The starting design is a 69-residue minibinder that lays two helices against its target, a DUF3343 domain-containing protein from Tissierellia.

Target sequence: MREEKYYIVILESKNHAVQLIYILENLGYKRFRLISAPCQIRAGCDFGIEFKNLSDLKIIKNETNRLNTKIKGIYSIERKNKKKIIRKLNHLI

Starting design: SYRDFFSATLIRDFQRLVRREARRRGRRLSDRQVRRTAARFMERVVREAGRRARRDFLRNAGFRVPPLQ

Predicted starting complex, target first:
């Protein structure tokens, strides 16, 4: 079974995450996804932008700057041997 | 519906973005068009985000985004 690896960017607010997805879709990008923690748990309810290729972070950075907001966190998520491995990549902000 | 996920302030801010992006593309939208565009988009992405979160929970024993340090 192939291992999955993907990335998530967290913005300062969920408002900005929704706005960013709208802008990215208007630019023709179909490979970015809005993700949410279960919103019934208010303390864990955040929105992020999911993408599969780290090279796409440049696109996210450019459009985030255009919104006058900041990236709060960058993470890689990898499933390996039925385990989820989360790495913080905030040095790439 | 999407109104359960977003405050009135967030919805108004998003409507302002819809109008601004249309203007950048050379289009002026009526108030009705802005409201309709925003509602369609927010409903769709909330629905899609909910499905993705549920799928990730089933596959990965729940997914949470780590907080910033």
């Amino acid at each position: 079974m192939r291992e999955e690896k993907y990335y998530i960017v967290i913005l300062e607010s969920k408002n900005h995450a929704v706005q960013l997805i709208y802008i990215l879709e208007n630019l023709g990008y179909k490979r970015f996804r809005l993700i949410s923690a279960p919103c019934q748990i208010r303390a864990g309810c955040d929105f992020g932008i999911e993408f599969k290729n780290l090279s796409d972070l440049k696109i996210i950075k450019n459009e985030t700057n255009r919104l006058n907001t900041k990236i709060k966190g960058i993470y890689s998520i990898e499933r390996k041997n039925k385990k989820k491995i989360i790495r913080k990549l905030n040095h790439l902000i | 519906s999407y109104r359960d996920f977003f405050s009135a302030t967030l919805i108004r801010d998003f409507q302002r973005l819809v109008r601004r992006e249309a203007r950048r593309r050379g289009r002026r939208l009526s108030d009705r068009q802005v409201r309709r565009t925003a509602a369609r988009f927010m409903e769709r992405v909330v629905r899609e985000a909910g499905r993705r979160a549920r799928r990730d929970f089933l596959r990965n024993a729940g997914f949470r985004v780590p907080p910033l340090q």

On the binder's first helix, Phe14, Leu17, Val18 and Glu21 gather around target Tyr22, and Glu21 also forms a salt bridge with target Arg66. From the second helix, Phe41 rests against target Ile21, Tyr22 and Glu25. That helix then crosses a target strand at Leu34 and Ile35 and reaches a charged surface that includes target Arg33, Glu50, Arg79 and Lys84.

All structures and binding outcomes here are computer predictions, not measurements. Each candidate is made from the template, meaning the best design so far, and compared with it. Replacements are always in the binder.

## Candidate 1: position 14

Problem: What does Phe14Trp, a larger aromatic ring in the first helix, do?

Solution: The modelled interface deteriorates sharply. Tryptophan keeps phenylalanine's contacts with target Val18, Gln19 and Tyr22 and adds a hydrogen bond to target Asn15. However, the binder shifts, its Phe6 leaves target Val18, and its Glu21 loses the bridge to target Arg66. The larger ring may not fit without displacing the helix.

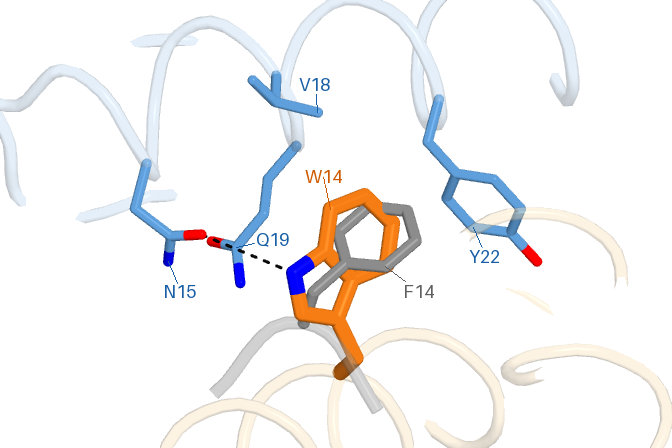
Phe14Trp, with the old side chain in gray, the new one in orange, and target Asn15, Val18, Gln19 and Tyr22 in blue. Each close-up shows one of several predicted models, with close polar atoms joined by dashes; only those that persist from model to model count as bonds in the text.

## Candidate 2: position 59

Problem: Arg59Leu removes a positive charge from the second helix. What follows?

Solution: This is predicted to stabilize the complex, and Leu59 enters the template. Arginine only grazes target Arg79, and leucine has no lasting contact in the shifted pose. Relief of repulsion between the arginines is a plausible reason.

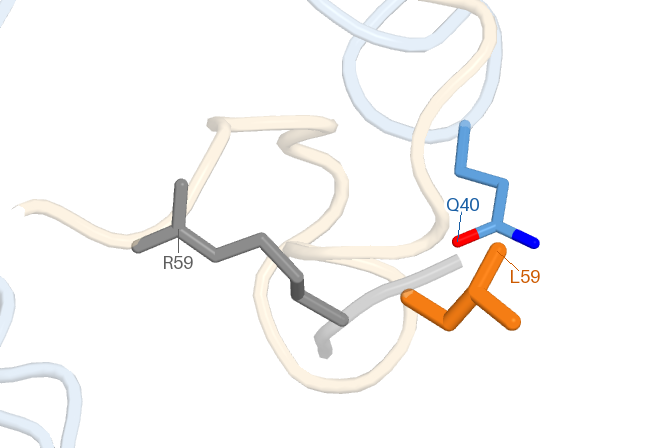
Arg59Leu near target Gln40, with the old binder overlaid on the new pose.

## Candidate 3: position 67

Problem: How does Pro67Glu, in the binder's tail, fare?

Solution: Predicted binding is about the same, so the template stays. The pose moves and proline's faint contact with target Glu4 disappears, with glutamate finding no regular partner. This position seems to contribute little.

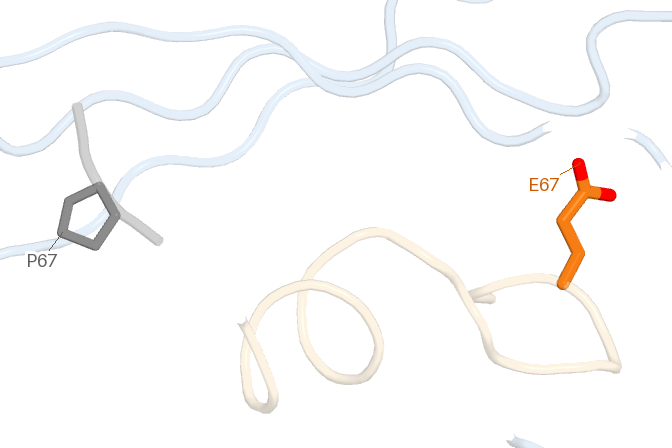
Pro67Glu, with the old binder overlaid on the new pose and no target residue close enough to draw.

## Candidate 4: position 41

Problem: What happens when Phe41Asn puts a small polar group in the second helix?

Solution: It is predicted to destabilize the complex severely. Phenylalanine covers target Ile21 and Tyr22, whereas with asparagine the binder cannot be placed reliably. A short amide is probably a poor substitute for a broad ring on this hydrophobic surface.

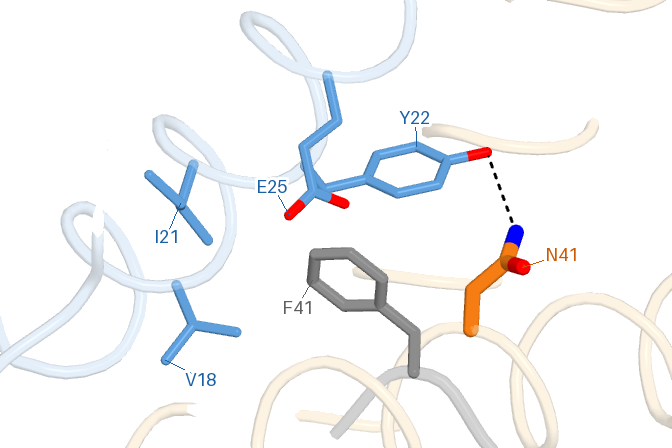
Phe41Asn beside target Val18, Ile21, Tyr22 and Glu25.

## Candidate 5: positions 6 and 10

Problem: Phe6Asp in the opening loop accompanies Leu10Phe in the first helix. What is their joint effect?

Solution: The modelled interface deteriorates. Aspartate gives up the contacts of binder Phe6 with target Val18 and Phe47. In the altered pose, Phe10 keeps target Asn15 and adds Val18, while binder Phe5 reaches target Lys14 and Phe47. These gains may not repay the lost ring, though neither replacement is tested alone.

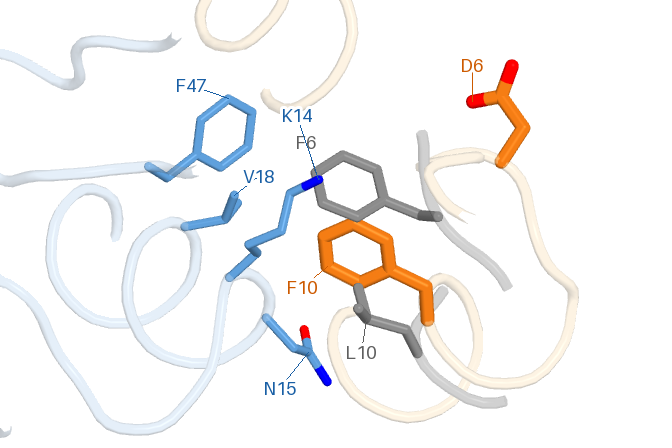
Phe6Asp and Leu10Phe with target Lys14, Asn15, Val18 and Phe47.

## Candidate 6: position 60

Problem: Asn60Asp adds a negative charge late in the second helix. How does the complex respond?

Solution: The modelled interface improves greatly, and Asp60 is carried forward. Asparagine has no stable partner in the template, but aspartate forms salt bridges with target Arg79 and Lys84. The two side chains are similar in size, so charge pairing is the likely cause. As the binder resettles, its Arg52 also gains a hydrogen bond to target Tyr6.

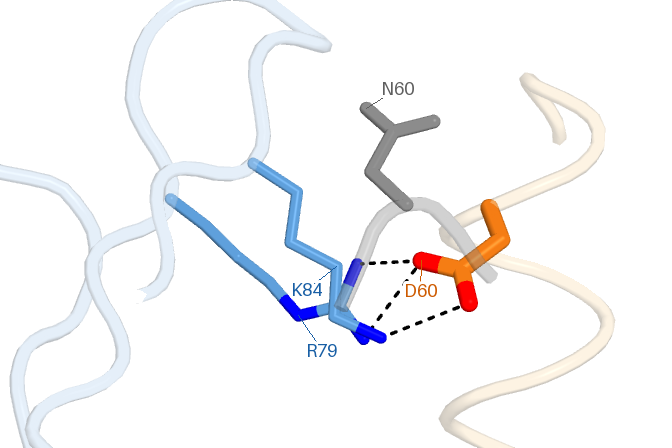
Asn60Asp with target Arg79 and Lys84, the old binder overlaid on the new pose.

## Candidate 7: position 25

Problem: What comes of Arg25Met, late in the first helix?

Solution: The replacement is predicted to destabilize the complex. Arginine merely brushes target Tyr22 and Asn26, and methionine holds neither, so local contacts explain little. The cost may lie farther away: despite some new strand contacts, the shifted binder loses its bridges from Arg52 to target Glu50 and from Arg55 to target Glu4.

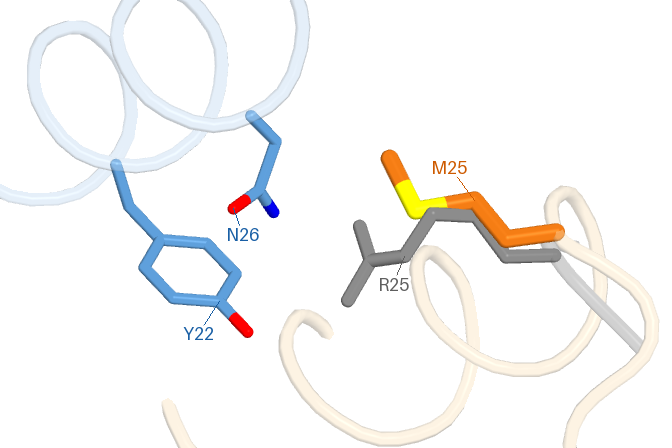
Arg25Met near target Tyr22 and Asn26.

## Candidate 8: position 52

Problem: Arg52Glu reverses a charge in the second helix. What is the result?

Solution: The modelled interface deteriorates markedly. Arginine hydrogen-bonds to target Tyr6 and pairs with target Glu50. Glutamate pairs with target Arg33 instead, and the pose changes. The new bridge apparently cannot compensate, perhaps because an acid now sits near target Glu50.

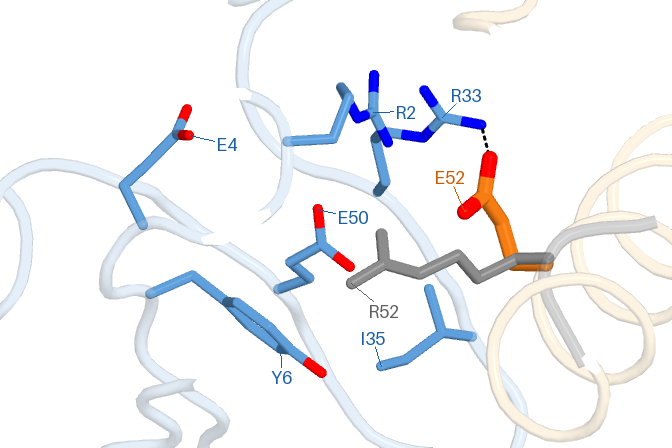
Arg52Glu among target Tyr6, Arg33, Ile35 and Glu50.

## Candidate 9: positions 42 and 49

Problem: How do Met42Leu and Ala49Leu, both in the second helix, affect the design?

Solution: Together they are predicted to stabilize the complex, and both join the template. Where Ala49 meets only target Ile35, Leu49 reaches target Leu34, Ile35 and Phe47. Leu42 has less contact with target Val18 than methionine does. Fuller hydrophobic packing at position 49 is a reasonable explanation, but the two effects cannot be separated.

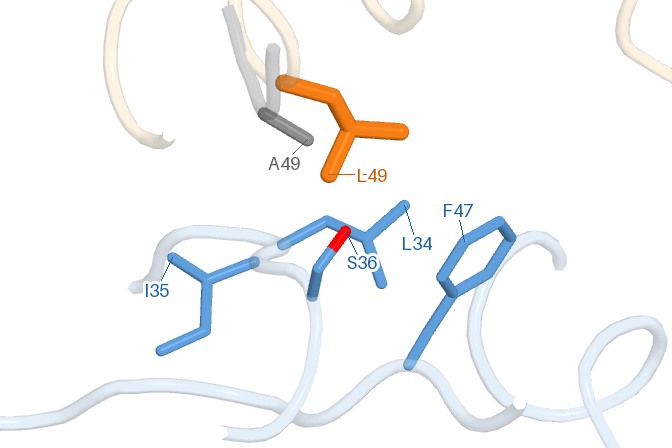
Ala49Leu against target Leu34, Ile35, Ser36 and Phe47.

## Candidate 10: positions 41 and 65

Problem: What follows from Phe41Leu in the second helix plus Val65Ala in the tail?

Solution: A large destabilization is predicted, with no trustworthy pose. In the template, Phe41 lies on target Ile21 and Tyr22, and Val65 makes a backbone hydrogen bond to target Arg2. Alanine retains that backbone, so suspicion falls on the lost ring, consistent with Phe41Asn but unproven by this pair.

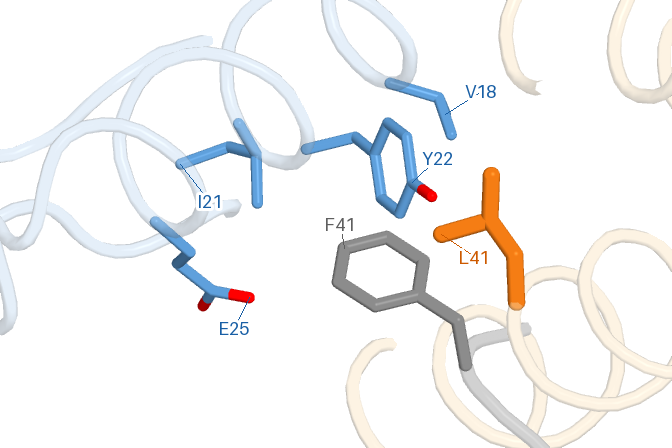
Phe41Leu with target Val18, Ile21, Tyr22 and Glu25.

## Candidate 11: position 69

Problem: Gln69Tyr makes the binder's terminal residue aromatic. What happens?

Solution: The modelled interface holds level, and the template is kept. Glutamine's backbone hydrogen bond to target Arg33 goes, and tyrosine makes no persistent contact. A bond at a presumably mobile chain end may be worth little.

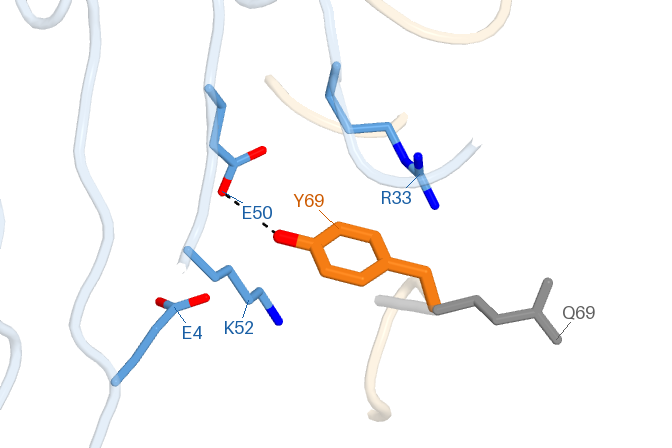
Gln69Tyr near target Glu4, Arg33, Glu50 and Lys52.

## Candidate 12: position 18

Problem: What does one extra carbon, from Val18Ile in the first helix, do?

Solution: Predicted stability hardly moves, and valine stays. Both side chains rest on target Tyr22. Binder Leu17 and Glu21 lose contact with that ring, suggesting that isoleucine redistributes the packing without adding to it.

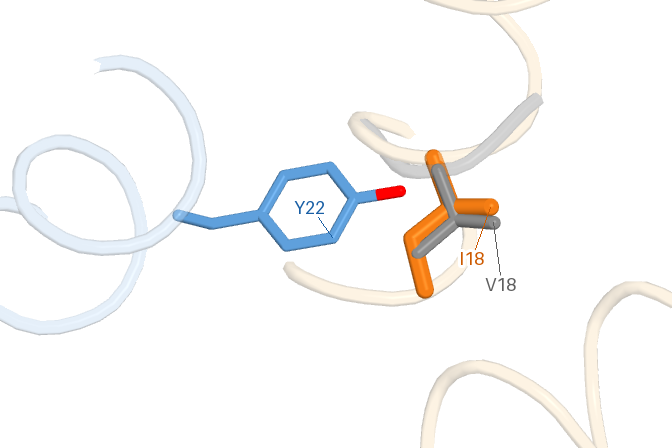
Val18Ile beside target Tyr22.

## Candidate 13: position 13

Problem: Asp13Leu exchanges an acid for a hydrophobic group in the first helix. How does it fare?

Solution: The modelled interface deteriorates. Leucine touches target Asn15 but cannot reproduce aspartate's hydrogen bond to it. The pose shifts, and binder Asp56 and Asp60 lose their bridges to target Arg79. The hydrogen bond may help keep the whole binder aligned.

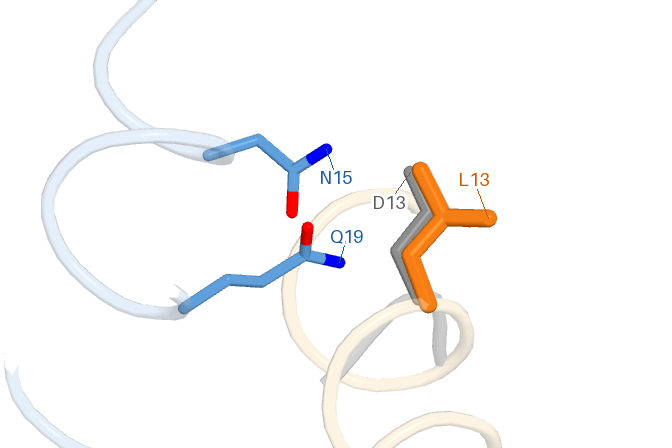
Asp13Leu with target Asn15 and Gln19.

## Candidate 14: position 52

Problem: What is the effect of Arg52Pro within the second helix?

Solution: Proline is predicted to destabilize the complex. Arginine's contacts with target Tyr6, Ile35 and Glu50 vanish, and binder Asp56, Leu59 and Asp60 disengage from target Arg79, despite new packing elsewhere. Proline can strain a helix, but losing arginine's interactions may be reason enough.

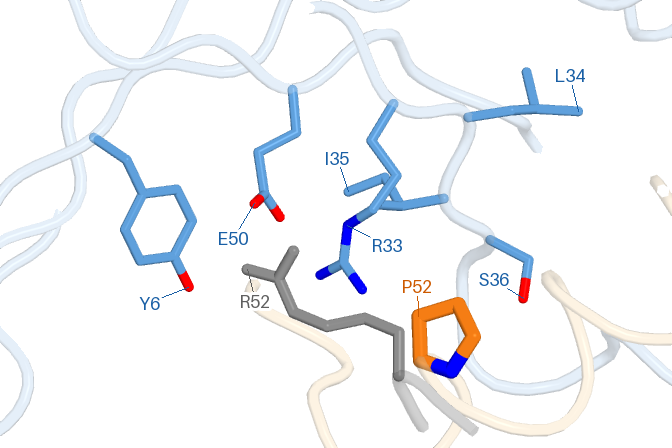
Arg52Pro near target Tyr6, Arg33, Ile35 and Glu50.

## Candidate 15: position 52

Problem: Arg52Gly removes the same side chain altogether. What results?

Solution: The modelled interface deteriorates here too. Glycine only skims target Arg33, and the repositioned binder loses bridges from Arg55 to target Glu4 and from Asp56 to target Arg79. All three replacements at this position suggest that arginine's reach and positive charge matter.

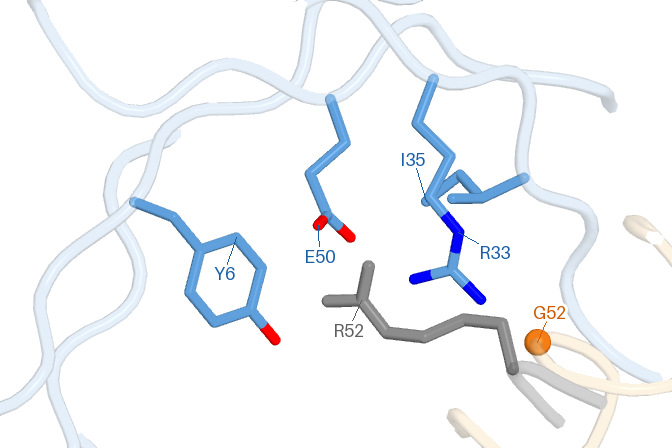
Arg52Gly with target Tyr6, Arg33, Ile35 and Glu50.

## Candidate 16: positions 41 and 45

Problem: Phe41Gly and Val45Leu move bulk one turn along the second helix. How does the design respond?

Solution: The pair is predicted to destabilize the complex heavily. Leu45 reaches target Ile21 and Leu34, where valine only grazes the latter, but Gly41 offers nothing in place of the ring on target Ile21 and Tyr22. The pose also slips. Nearby bulk seems unable to stand in for Phe41.

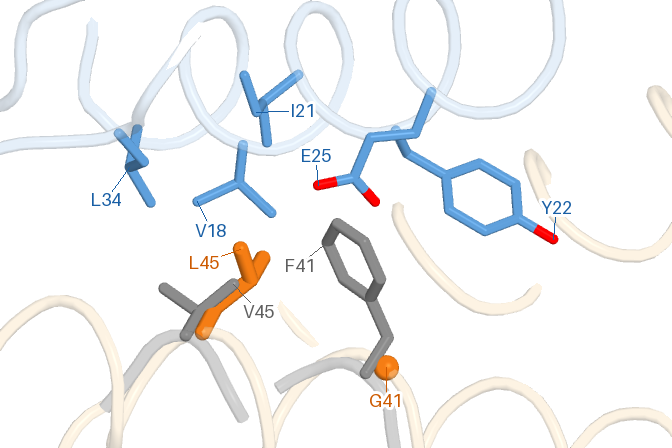
Phe41Gly and Val45Leu with target Val18, Ile21, Tyr22, Glu25 and Leu34.

## Candidate 17: positions 9 and 64

Problem: What do Thr9Ala in the first helix and Arg64Asp in the tail do together?

Solution: Computed binding is essentially unchanged, and neither is adopted. Threonine's light touch on target Asn15 and arginine's on target Arg2 both disappear. Such marginal contacts appear dispensable.

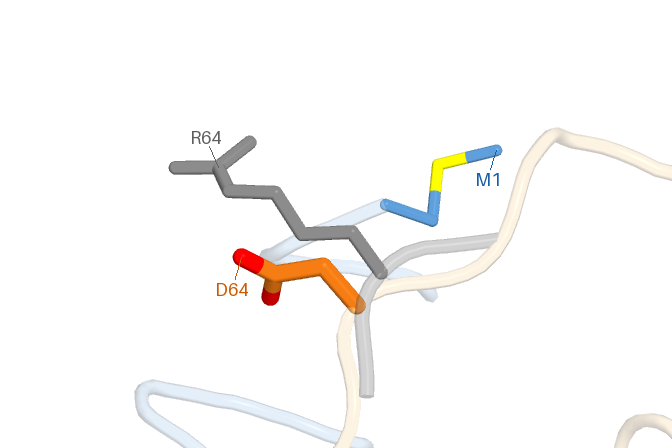
Arg64Asp near target Met1.

## Candidate 18: positions 14 and 64

Problem: What happens when Arg64Asp is paired with Phe14Gln in the first helix?

Solution: The modelled interface comes out about even, leaving the template as it is. Glutamine only brushes target Val18, Gln19 and Tyr22, which phenylalanine covers, and Asp64 has no steady partner. New contacts may compensate: binder Phe41 reaches target Val18, and binder Gly62 makes a backbone hydrogen bond to target Lys82. In this pairing, at least, position 14 tolerates a smaller side chain.

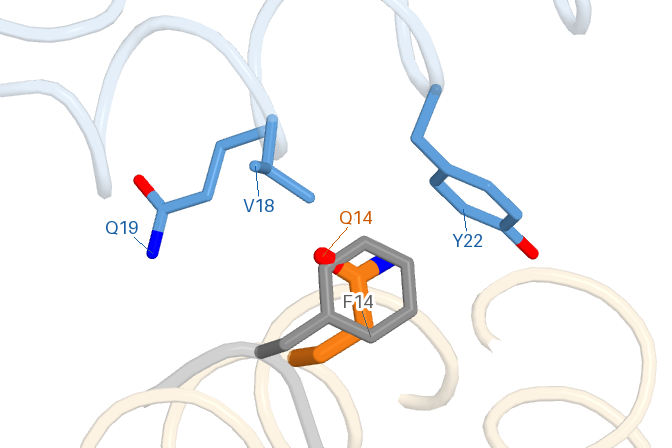
Phe14Gln beside target Val18, Gln19 and Tyr22.

## Candidate 19: position 55

Problem: Arg55Thr puts a short, neutral side chain in the second helix. What follows?

Solution: It is predicted to destabilize the complex. Arginine bridges to target Glu4, despite lying near target Arg2, while threonine reaches neither. The binder moves, and its Arg52 loses target Tyr6 and Glu50. The two binder arginines may work together to position this helix.

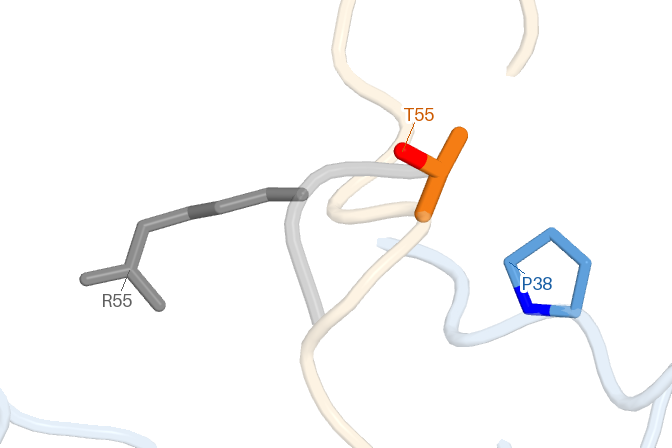
Arg55Thr near target Pro38, with the old binder overlaid on the new pose.

## What the predictions favor

The best design is candidate 9, which carries Met42Leu, Ala49Leu, Arg59Leu and Asn60Asp. Its interface is modelled with confidence, and its predicted binding is far better than that of the start.

Final design: SYRDFFSATLIRDFQRLVRREARRRGRRLSDRQVRRTAARFLERVVRELGRRARRDFLLDAGFRVPPLQ

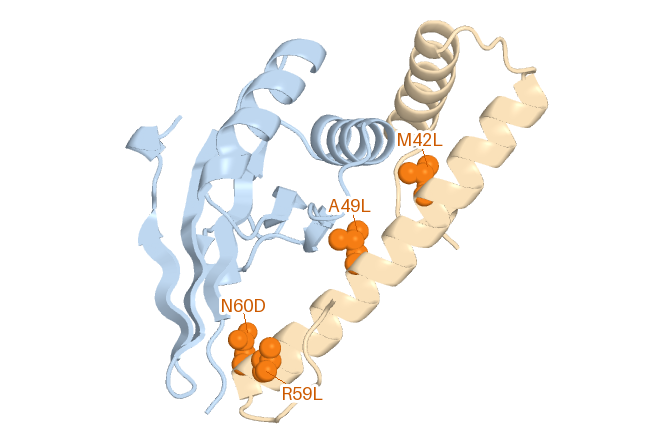
The final complex, with the target in pale blue, the binder in pale orange and side chains that differ from the start as orange spheres.

The predictions favor a hydrophobic center held in place by specific polar pairs. Binder Phe41 supplies an aromatic ring for target Ile21 and Tyr22, and every candidate lacking it fares far worse. Leu49, introduced together with Leu42, covers target Leu34, Ile35 and Phe47. The binder's first helix surrounds target Tyr22, while its Phe5 and Phe6 meet target Phe47.

Around that center, the favored charges complement the target's. An acid at binder position 60 pairs with target Arg79 and Lys84, and neutral leucine is preferred to arginine at 59. Binder Arg52 serves target Tyr6 and Glu50, binder Arg55 serves target Glu4, and binder Asp13 hydrogen-bonds to target Asn15. Arginine is also preferred to methionine at binder position 25, for less evident reasons.

The replacements tried at binder positions 9, 18, 64, 67 and 69 make little predicted difference. The predictions argue against tryptophan at 14, a smaller side chain at 41, the Phe6Asp and Leu10Phe pair, and giving up the polar interactions at 13, 52 or 55, above all by reversing the charge at 52.